Q: The target is a bacterial PIG-L family deacetylase, with this sequence: MEKMGEYIMVIGAHPDDELLGSAGTIKRLINEGYKVISIITALGRKEEAHHIKQLGERANQELGIEKVIFLEHTNLELECIPLHKLVKELEQLIRVYQPEKIFTHHYGDVNMDHQRTFQAVLTAARPLPNQKPIELLTFETLSSSEWERNTADKLFKPNYFVNITDTMDAKLAALHHYDVEMRDYPHPRSYEGVTHLGRVRGMTAGVEYAEAFEVVRRIWK

The starting minibinder is: MKKKKRKKIIKKLKKLNKEFEKIGSKFAKGEIKNSDEVKKLAKKLLKVLKKAGLEDTKEYKRLLRIYKNINDNYFFMYHYLMFYINRKILKKLE

In silico complex, binder last:
């Protein structure tokens, strides 16, 4: 556990997006000694916020996440908020935690909140000369990324695979706290869908289960 | 279904939720390496639902198919899938 005390950020638009894309990787990083901060950029309707926060806290506790931060954008306002405002919020959090790596949504996704979150993270984590270098990776989101147009600029093209064979069960356990969001197969947001995707990405990497990422920026220090 | 019988069934299904949680925690500790415990939970769940007269529901029929297919390669998937179905049944009864 040579990386104790270093921060990783996982930034998703809605509660459970970060789990669908990266829960196995998050658990593996925590087991390796990293501190993981989860940031949710769009909480949704006020009347549902308290319940959703409770579900998120339970799921993050299941994985051992250090802290969950909900940006307080009320109702359906994320698409109405100027992008620079979201960027400034994320820049402040990046200054506080100084993360080594950031995981967020892939841009090729039918959900506009995912696209805006990606764009805000890309800008907020831009490599400035006097700042700690930050690696930036993007995850696919079941029931969203796979429904985007299959064009060269939109297609999720994974080129980095994390072996999650030993943490796949933790991924399912964390998603179980969000049972109300799960659907019946053949809907992609099903326990079968999540498991089968992990198997498919695992085959690409020659392991039993993997989570796949498209790299924006990797840094060999 | 009589109100008293419904409450008794709900209590039994909630007890099974605790068993699902206990088995799930054993996965995290590496204490379970095959499907045996998951098959036992499936049998318990099916027995409770059969005694409750819920054999004709799509949930029961799906659980039967799951039970027939439980294997060592996918046992934690089947575990959480059955756990999810049990919660759906409870939501309908409550």
């Amino acid at each position: 556990m040579e990386k104790m005390g270093e921060y990783i950020m996982v930034i998703g638009a809605h509660p459970d997006d970060e789990l669908l894309g990266s829960a196995g990787t998050i658990k593996r990083l925590i087991n390796e000694g990293y501190k993981v901060i989860s940031i949710i950029t769009a909480l949704g309707r006020k009347e549902e916020a308290h319940h959703i926060k409770q579900l998120g806290e339970r799921a993050n506790q299941e994985l051992g996440i250090e802290k969950v931060i909900f940006l307080e954008h009320t109702n359906l306002e994320l698409e109405c908020i100027p992008l620079h405002k979201l960027v400034k919020e994320l820049e402040q959090l990046i200054r506080v935690y100084q993360p080594e790596k950031i995981f967020t949504h892939h841009y090729g996704d039918v959900n506009m909140d995912h696209q805006r979150t990606f764009q805000a993270v890309l800008t907020a984590a831009r490599p400035l000369p006097n700042q700690k270098p930050i690696e930036l990776l993007t995850f696919e989101t079941l029931s969203s990324s796979e429904w985007e147009r299959n064009t060269a600029d939109k297609l999720f093209k994974p080129n980095y695979f994390v072996n999650i064979t030993d943490t796949m069960d933790a991924k399912l356990a964390a998603l179980h706290h969000y049972d109300v969001e799960m659907r019946d197969y053949p809907h992609p947001r099903s326990y079968e869908g999540v498991t089968h995707l992990g198997r498919v990405r695992g085959m690409t990497a020659g392991v039993e289960y993997a989570e796949a990422f498209e790299v924006v920026r990797r840094i060999w220090k | 279904m009589k109100k008293k019988k419904r409450k008794k069934i709900i209590k039994k299904l909630k007890k099974l939720n605790k068993e699902f949680e206990k088995i799930g925690s054993k996965f995290a500790k590496g204490e379970i390496k095959n499907s045996d415990e998951v098959k036992k939970l499936a049998k318990k769940l099916l027995k409770v639902l059969k005694k409750a007269g819920l054999e004709d529901t799509k949930e029961y029929k799906r659980l039967l198919r799951i039970y027939k297919n439980i294997n060592d390669n996918y046992f934690f998937m089947y575990h959480y899938l059955m756990f999810y179905i049990n919660r759906k049944i409870l939501k309908k009864l409550e």

A: All structures and binding outcomes here are computed predictions, not experimental measurements.

Q: How does F76Y + M77L + Y84N in the binder change affinity for the target?

A: It probably lowers it sharply. In the starting design, these helix 4 residues all meet the target: F76 rests against D169, M77 against E192 and T195, and Y84 against M182 and Y191, with a hydrogen bond to the M182 backbone. The variant cannot be placed reliably, so its contacts are unknown and no single substitution can be blamed. The starting design remains the baseline.

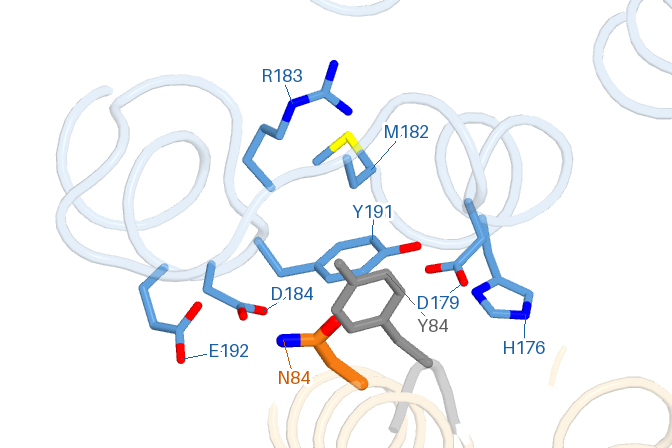
Y84N near target D179, M182 and Y191, with the old side chain gray, the new one orange and target residues blue. The close-ups each come from a single predicted structure, whose polar contacts are dashed; a bond that most other predictions lack is treated as absent in the text.

Q: Claim: L81A + F83L + K88R binds better than the baseline. Agree or disagree?

A: Disagree; it is predicted to bind worse. In the baseline, binder L81 lies against target E192, F83 meets target H176, and K88 forms a salt bridge with target D184. Shrinking two hydrophobic side chains may cost packing, but the variant's position is too uncertain to tell.

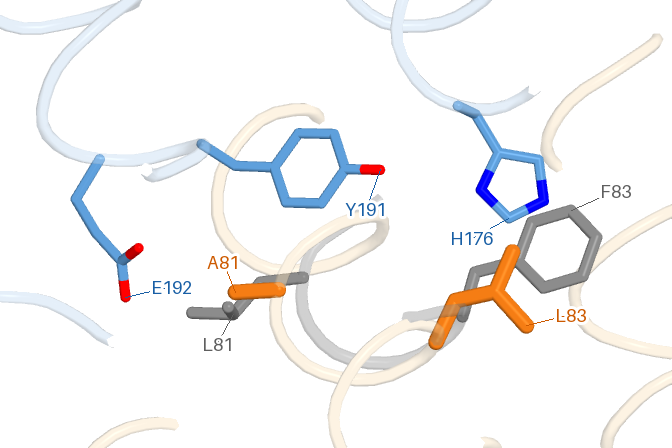
L81A + F83L beside target H176, Y191 and E192.

Q: Consider Y80F. Does it raise, lower or preserve binding?

A: It raises predicted binding greatly and becomes the baseline. Either ring on helix 4 nestles among target L172, A173, H176 and Y191, and binder A28 now also meets target E62. Only a hydroxyl is removed, which suggests that this largely nonpolar patch welcomes the ring but penalizes burying a polar group.

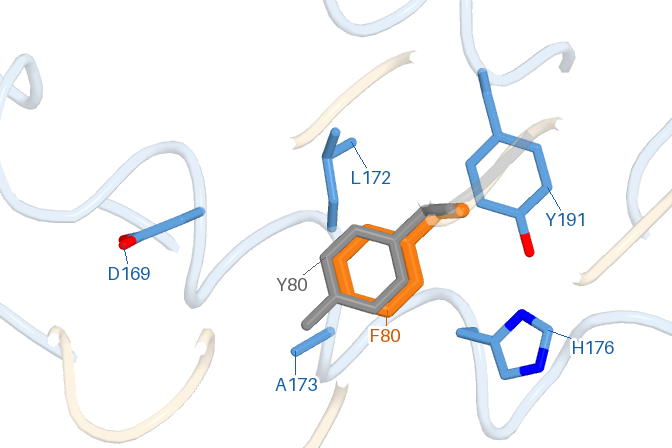
Y80F among target L172, A173, H176 and Y191.

Q: Does G24H bind more tightly or more loosely than the baseline?

A: More loosely, by prediction. The helix 1 glycine only grazes target E62 and A173. Histidine leans on target H176 and hydrogen bonds to it, while binder F83 gains contact with target D179. These added contacts do not explain the decline, and the substitution is dropped.

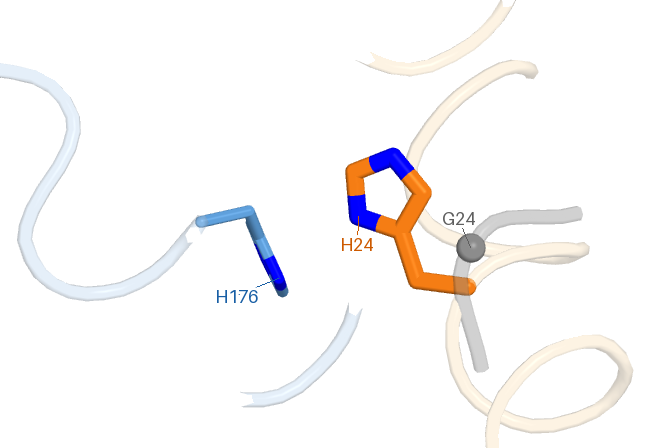
G24H next to target H176.

Q: What's the binding outcome of Y74D + Y84H + K91R?

A: A predicted improvement, and all three are carried forward. In a binder loop, Y74 touches target T195 and hydrogen bonds to R199; aspartate instead makes a salt bridge with R199 and a hydrogen bond to target Y209. Binder H84 keeps the tyrosine's hydrogen bond to target D184, adds one to D179, and still sits against M182 and Y191. Binder R91 brushes target D179 and V180, where lysine has no lasting contact. Better polar pairing may explain the gain, though this round isolates no substitution.

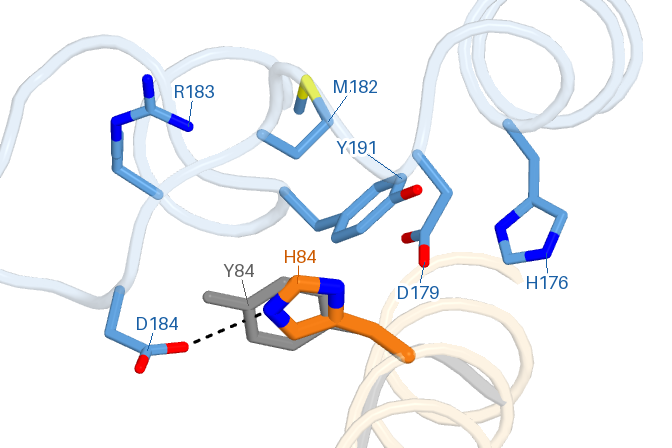
Y84H with target D179, M182, D184 and Y191.

Q: How does R62H + N73Y + L81Y change affinity?

A: It probably lowers it, so the baseline stands. Binder R62 forms salt bridges with target D184 and E192, and the shorter, mostly neutral histidine holds neither. Binder position 73 stays peripheral, while Y81 keeps leucine's contact with target E192 but loses Y191. The missing charge pairs are a plausible cause, despite a new one between binder R91 and target D179.

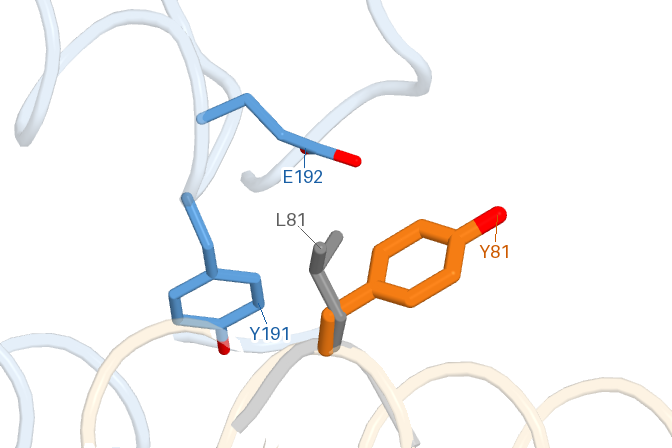
L81Y beside target Y191 and E192.

Q: Claim: F76V binds better than the baseline. Agree or disagree?

A: Disagree; predicted binding is about equal, and F76 stays. Phenylalanine reaches target M168, D169, L172 and Y209, valine only D169 and L172. Other contacts rearrange: binder E21 gains a hydrogen bond to target H176, for example, while binder D74 loses its bond to Y209. Either these changes offset each other or the ring's extra reach matters little.

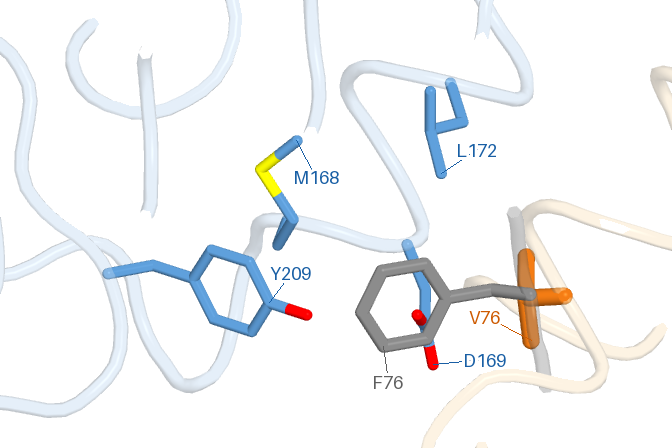
F76V with target M168, D169, L172 and Y209.

Q: Consider E31K + L63A + R87Q. Does it raise, lower or preserve binding?

A: It raises predicted binding, and all three join the baseline. Binder positions 31, in a loop, and 63, in helix 3, have no persistent target contact before or after. Binder Q87 still touches target D179 but gives up arginine's salt bridge. Elsewhere, binder E21 gains packing and a hydrogen bond with target H176, and binder D74 settles against target T195. The benefit may be indirect, and its source is unresolved.

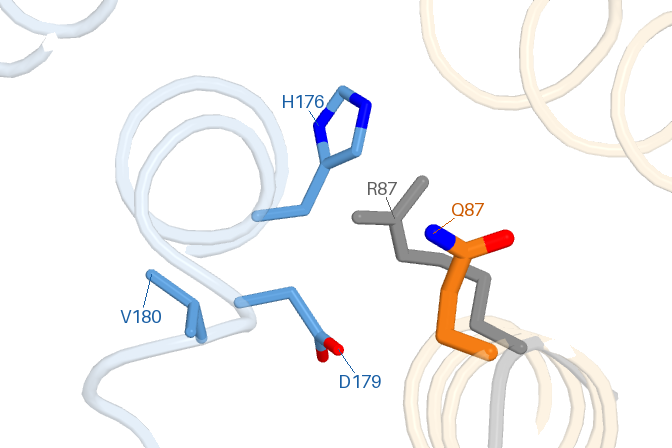
R87Q near target H176, D179 and V180.

Q: Does G24H + L81A + F83Y bind more tightly or more loosely than the baseline?

A: It is expected to bind more loosely and is set aside. Binder H24 again reaches target H176, and Y83 keeps phenylalanine's contacts with target H176 and D179. Binder A81, however, scarcely reaches target Y191 and E192, which leucine covers. Contacts also fall away at binder F27, A28 and D74, while others appear at M77 and R91. Lost leucine packing may contribute, but G24H is already unfavorable alone.

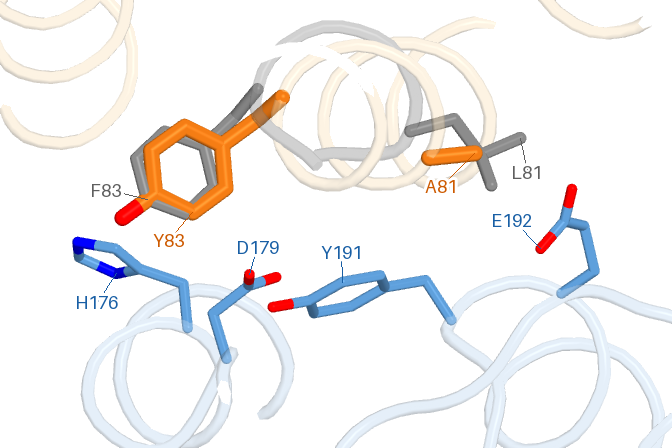
F83Y + L81A with target H176, D179, Y191 and E192.

Q: What's the binding outcome of F80N?

A: A large predicted reduction, so F80 stays. Asparagine hydrogen bonds to the backbone of target L172 and still touches L172 and Y191, but loses A173 and H176. Binder E21 also lets go of H176. A hydrogen bond apparently cannot replace a large nonpolar ring here, consistent with phenylalanine's advantage over tyrosine.

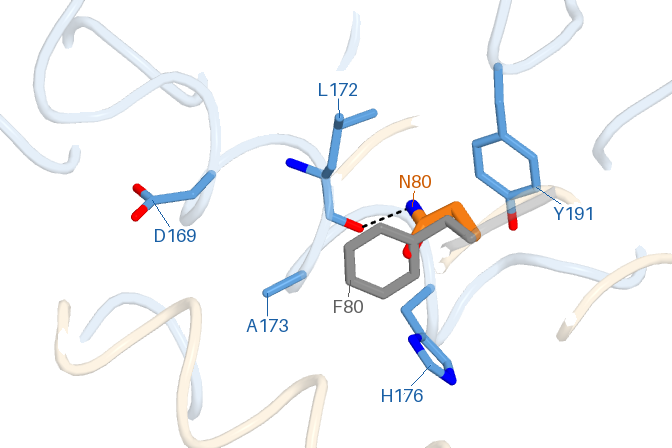
F80N among target L172, A173, H176 and Y191.

Q: How does F27L + D74Y + L81S change affinity?

A: It probably lowers it greatly, leaving the baseline unchanged. Binder L27 only skims target D169, where phenylalanine rests. Restoring binder Y74 exchanges the salt bridge with target R199 for packing and a hydrogen bond, and forfeits the bond to target Y209. Binder S81 hydrogen bonds to target E192 but lacks leucine's packing there and on Y191. Any of these losses could matter.

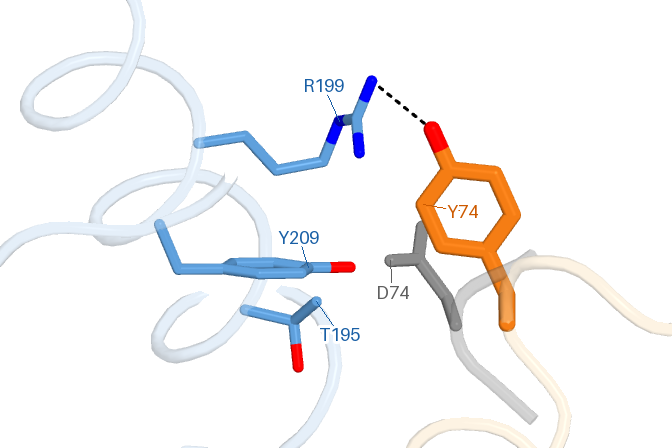
D74Y beside target T195, R199 and Y209.

Q: Claim: A28Q + R62L + K88Y binds better than the baseline. Agree or disagree?

A: Disagree; it is predicted to bind far worse and is not kept. In the baseline, binder A28 sits against target E62, binder R62 pairs with target D184 and E192, and binder K88 also pairs with D184. Removing two positive charges facing this acidic patch is a likely cost, although the variant has no dependable placement from which to read new contacts.

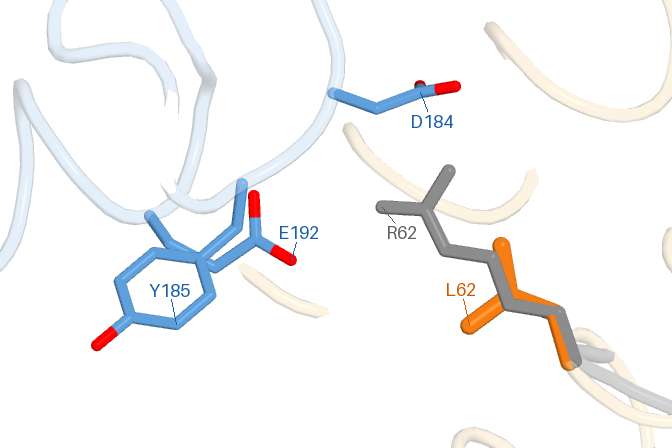
R62L near target D184, Y185 and E192, with the variant laid onto the baseline's pose.

Q: Consider F27Q + D74A + L81I. Does it raise, lower or preserve binding?

A: It lowers predicted binding steeply, and the baseline holds. Binder I81 retains leucine's contacts with target Y191 and E192, but Q27 hardly reaches target D169. Binder A74 loses both the salt bridge to target R199 and the hydrogen bond to Y209, though neighboring N73 picks up a hydrogen bond to R199. The contacts point toward positions 27 and 74 without separating them.

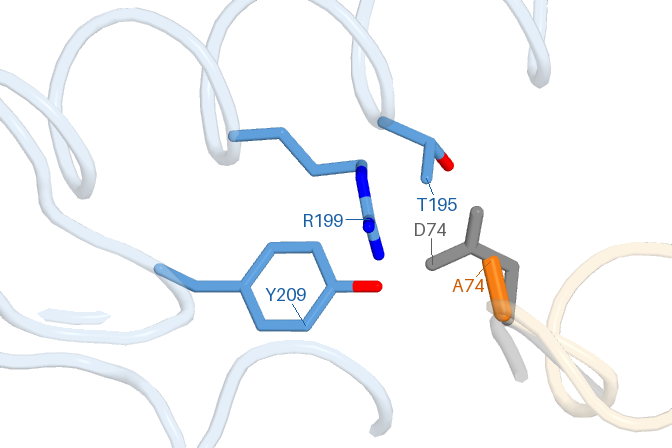
D74A beside target T195, R199 and Y209.

Q: Does F27R + F76E + F80V bind more tightly or more loosely than the baseline?

A: Far more loosely, as modelled, so it is dropped. The binder shifts on the target. Its R27 replaces packing against target D169 with a salt bridge, but E76 holds none of phenylalanine's contacts, and V80 keeps only target L172. Losing the ring at 80 plausibly hurts, as with F80N, and a carboxylate at 76 may be unwelcome near D169.

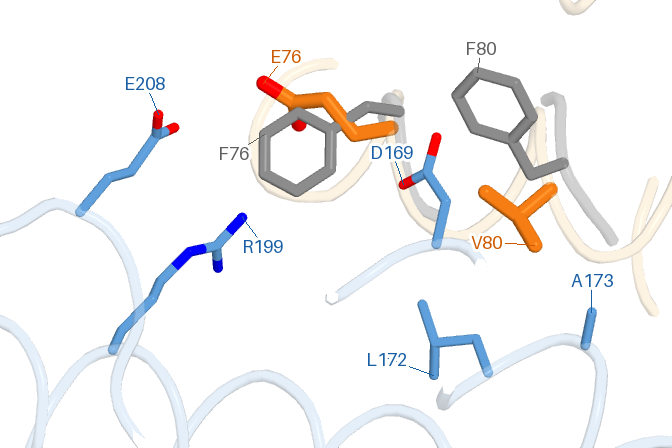
F80V + F76E near target D169, L172 and A173, with the old binder laid onto the new pose.

Q: What's the binding outcome of F83I?

A: A large predicted reduction, so F83 stays. On helix 4, phenylalanine spans target H176 and D179, whereas isoleucine meets only H176. Binder E21 also loses H176, and binder F27 loses target D169. A flat ring may fit this surface, and support neighboring contacts, better than a shorter, branched side chain.

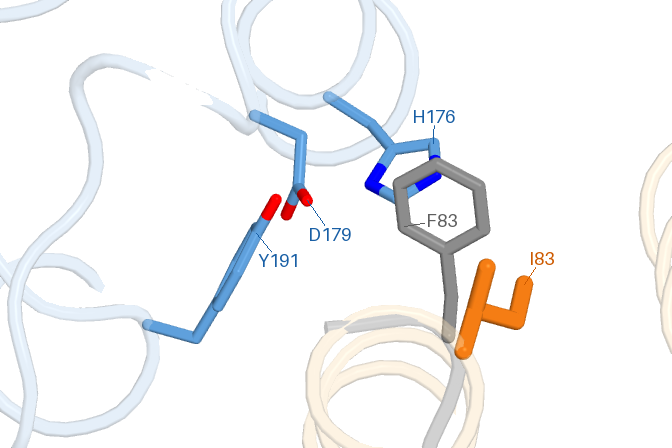
F83I with target H176, D179 and Y191.

Q: Which design comes out best overall?

A: The one carrying E31K + L63A + Y74D + Y80F + Y84H + R87Q + K91R. It is predicted to bind far better than the start, with a confidently modelled interface.

Its sequence is: MKKKKRKKIIKKLKKLNKEFEKIGSKFAKGKIKNSDEVKKLAKKLLKVLKKAGLEDTKEYKRALRIYKNINDNDFFMYHFLMFHINQKILRKLE

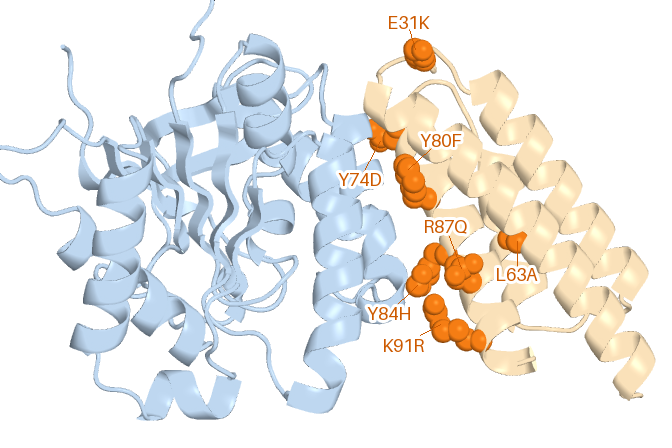
The whole final complex, with the target pale blue, the binder pale orange and side chains that differ from the start as orange spheres.

Q: What does this target want from a binder?

A: The predictions favor a nonpolar face on helix 4, bordered by matched charges. Single substitutions give the clearest evidence, supporting phenylalanine at binder position 80, against target L172, A173, H176 and Y191, and at 83, across target H176 and D179. Binder M77 and L81 extend that face toward target E192, while position 76 tolerates valine.

The polar preferences are less certain because they come from combined substitutions. The favored binder has aspartate at 74 facing target R199 and Y209, histidine at 84 bonding to target D179 and D184, and positive side chains at 62, 88 and 91 along the target's acidic D179, D184 and E192.

The predictions argue against tyrosine or asparagine at 80, isoleucine at 83 and histidine at 24, and more tentatively against shrinking binder F27 or L81 or removing the charges at 62 and 74. They do not reliably reward an extra hydrogen bond or salt bridge, especially when nonpolar packing is lost along the way.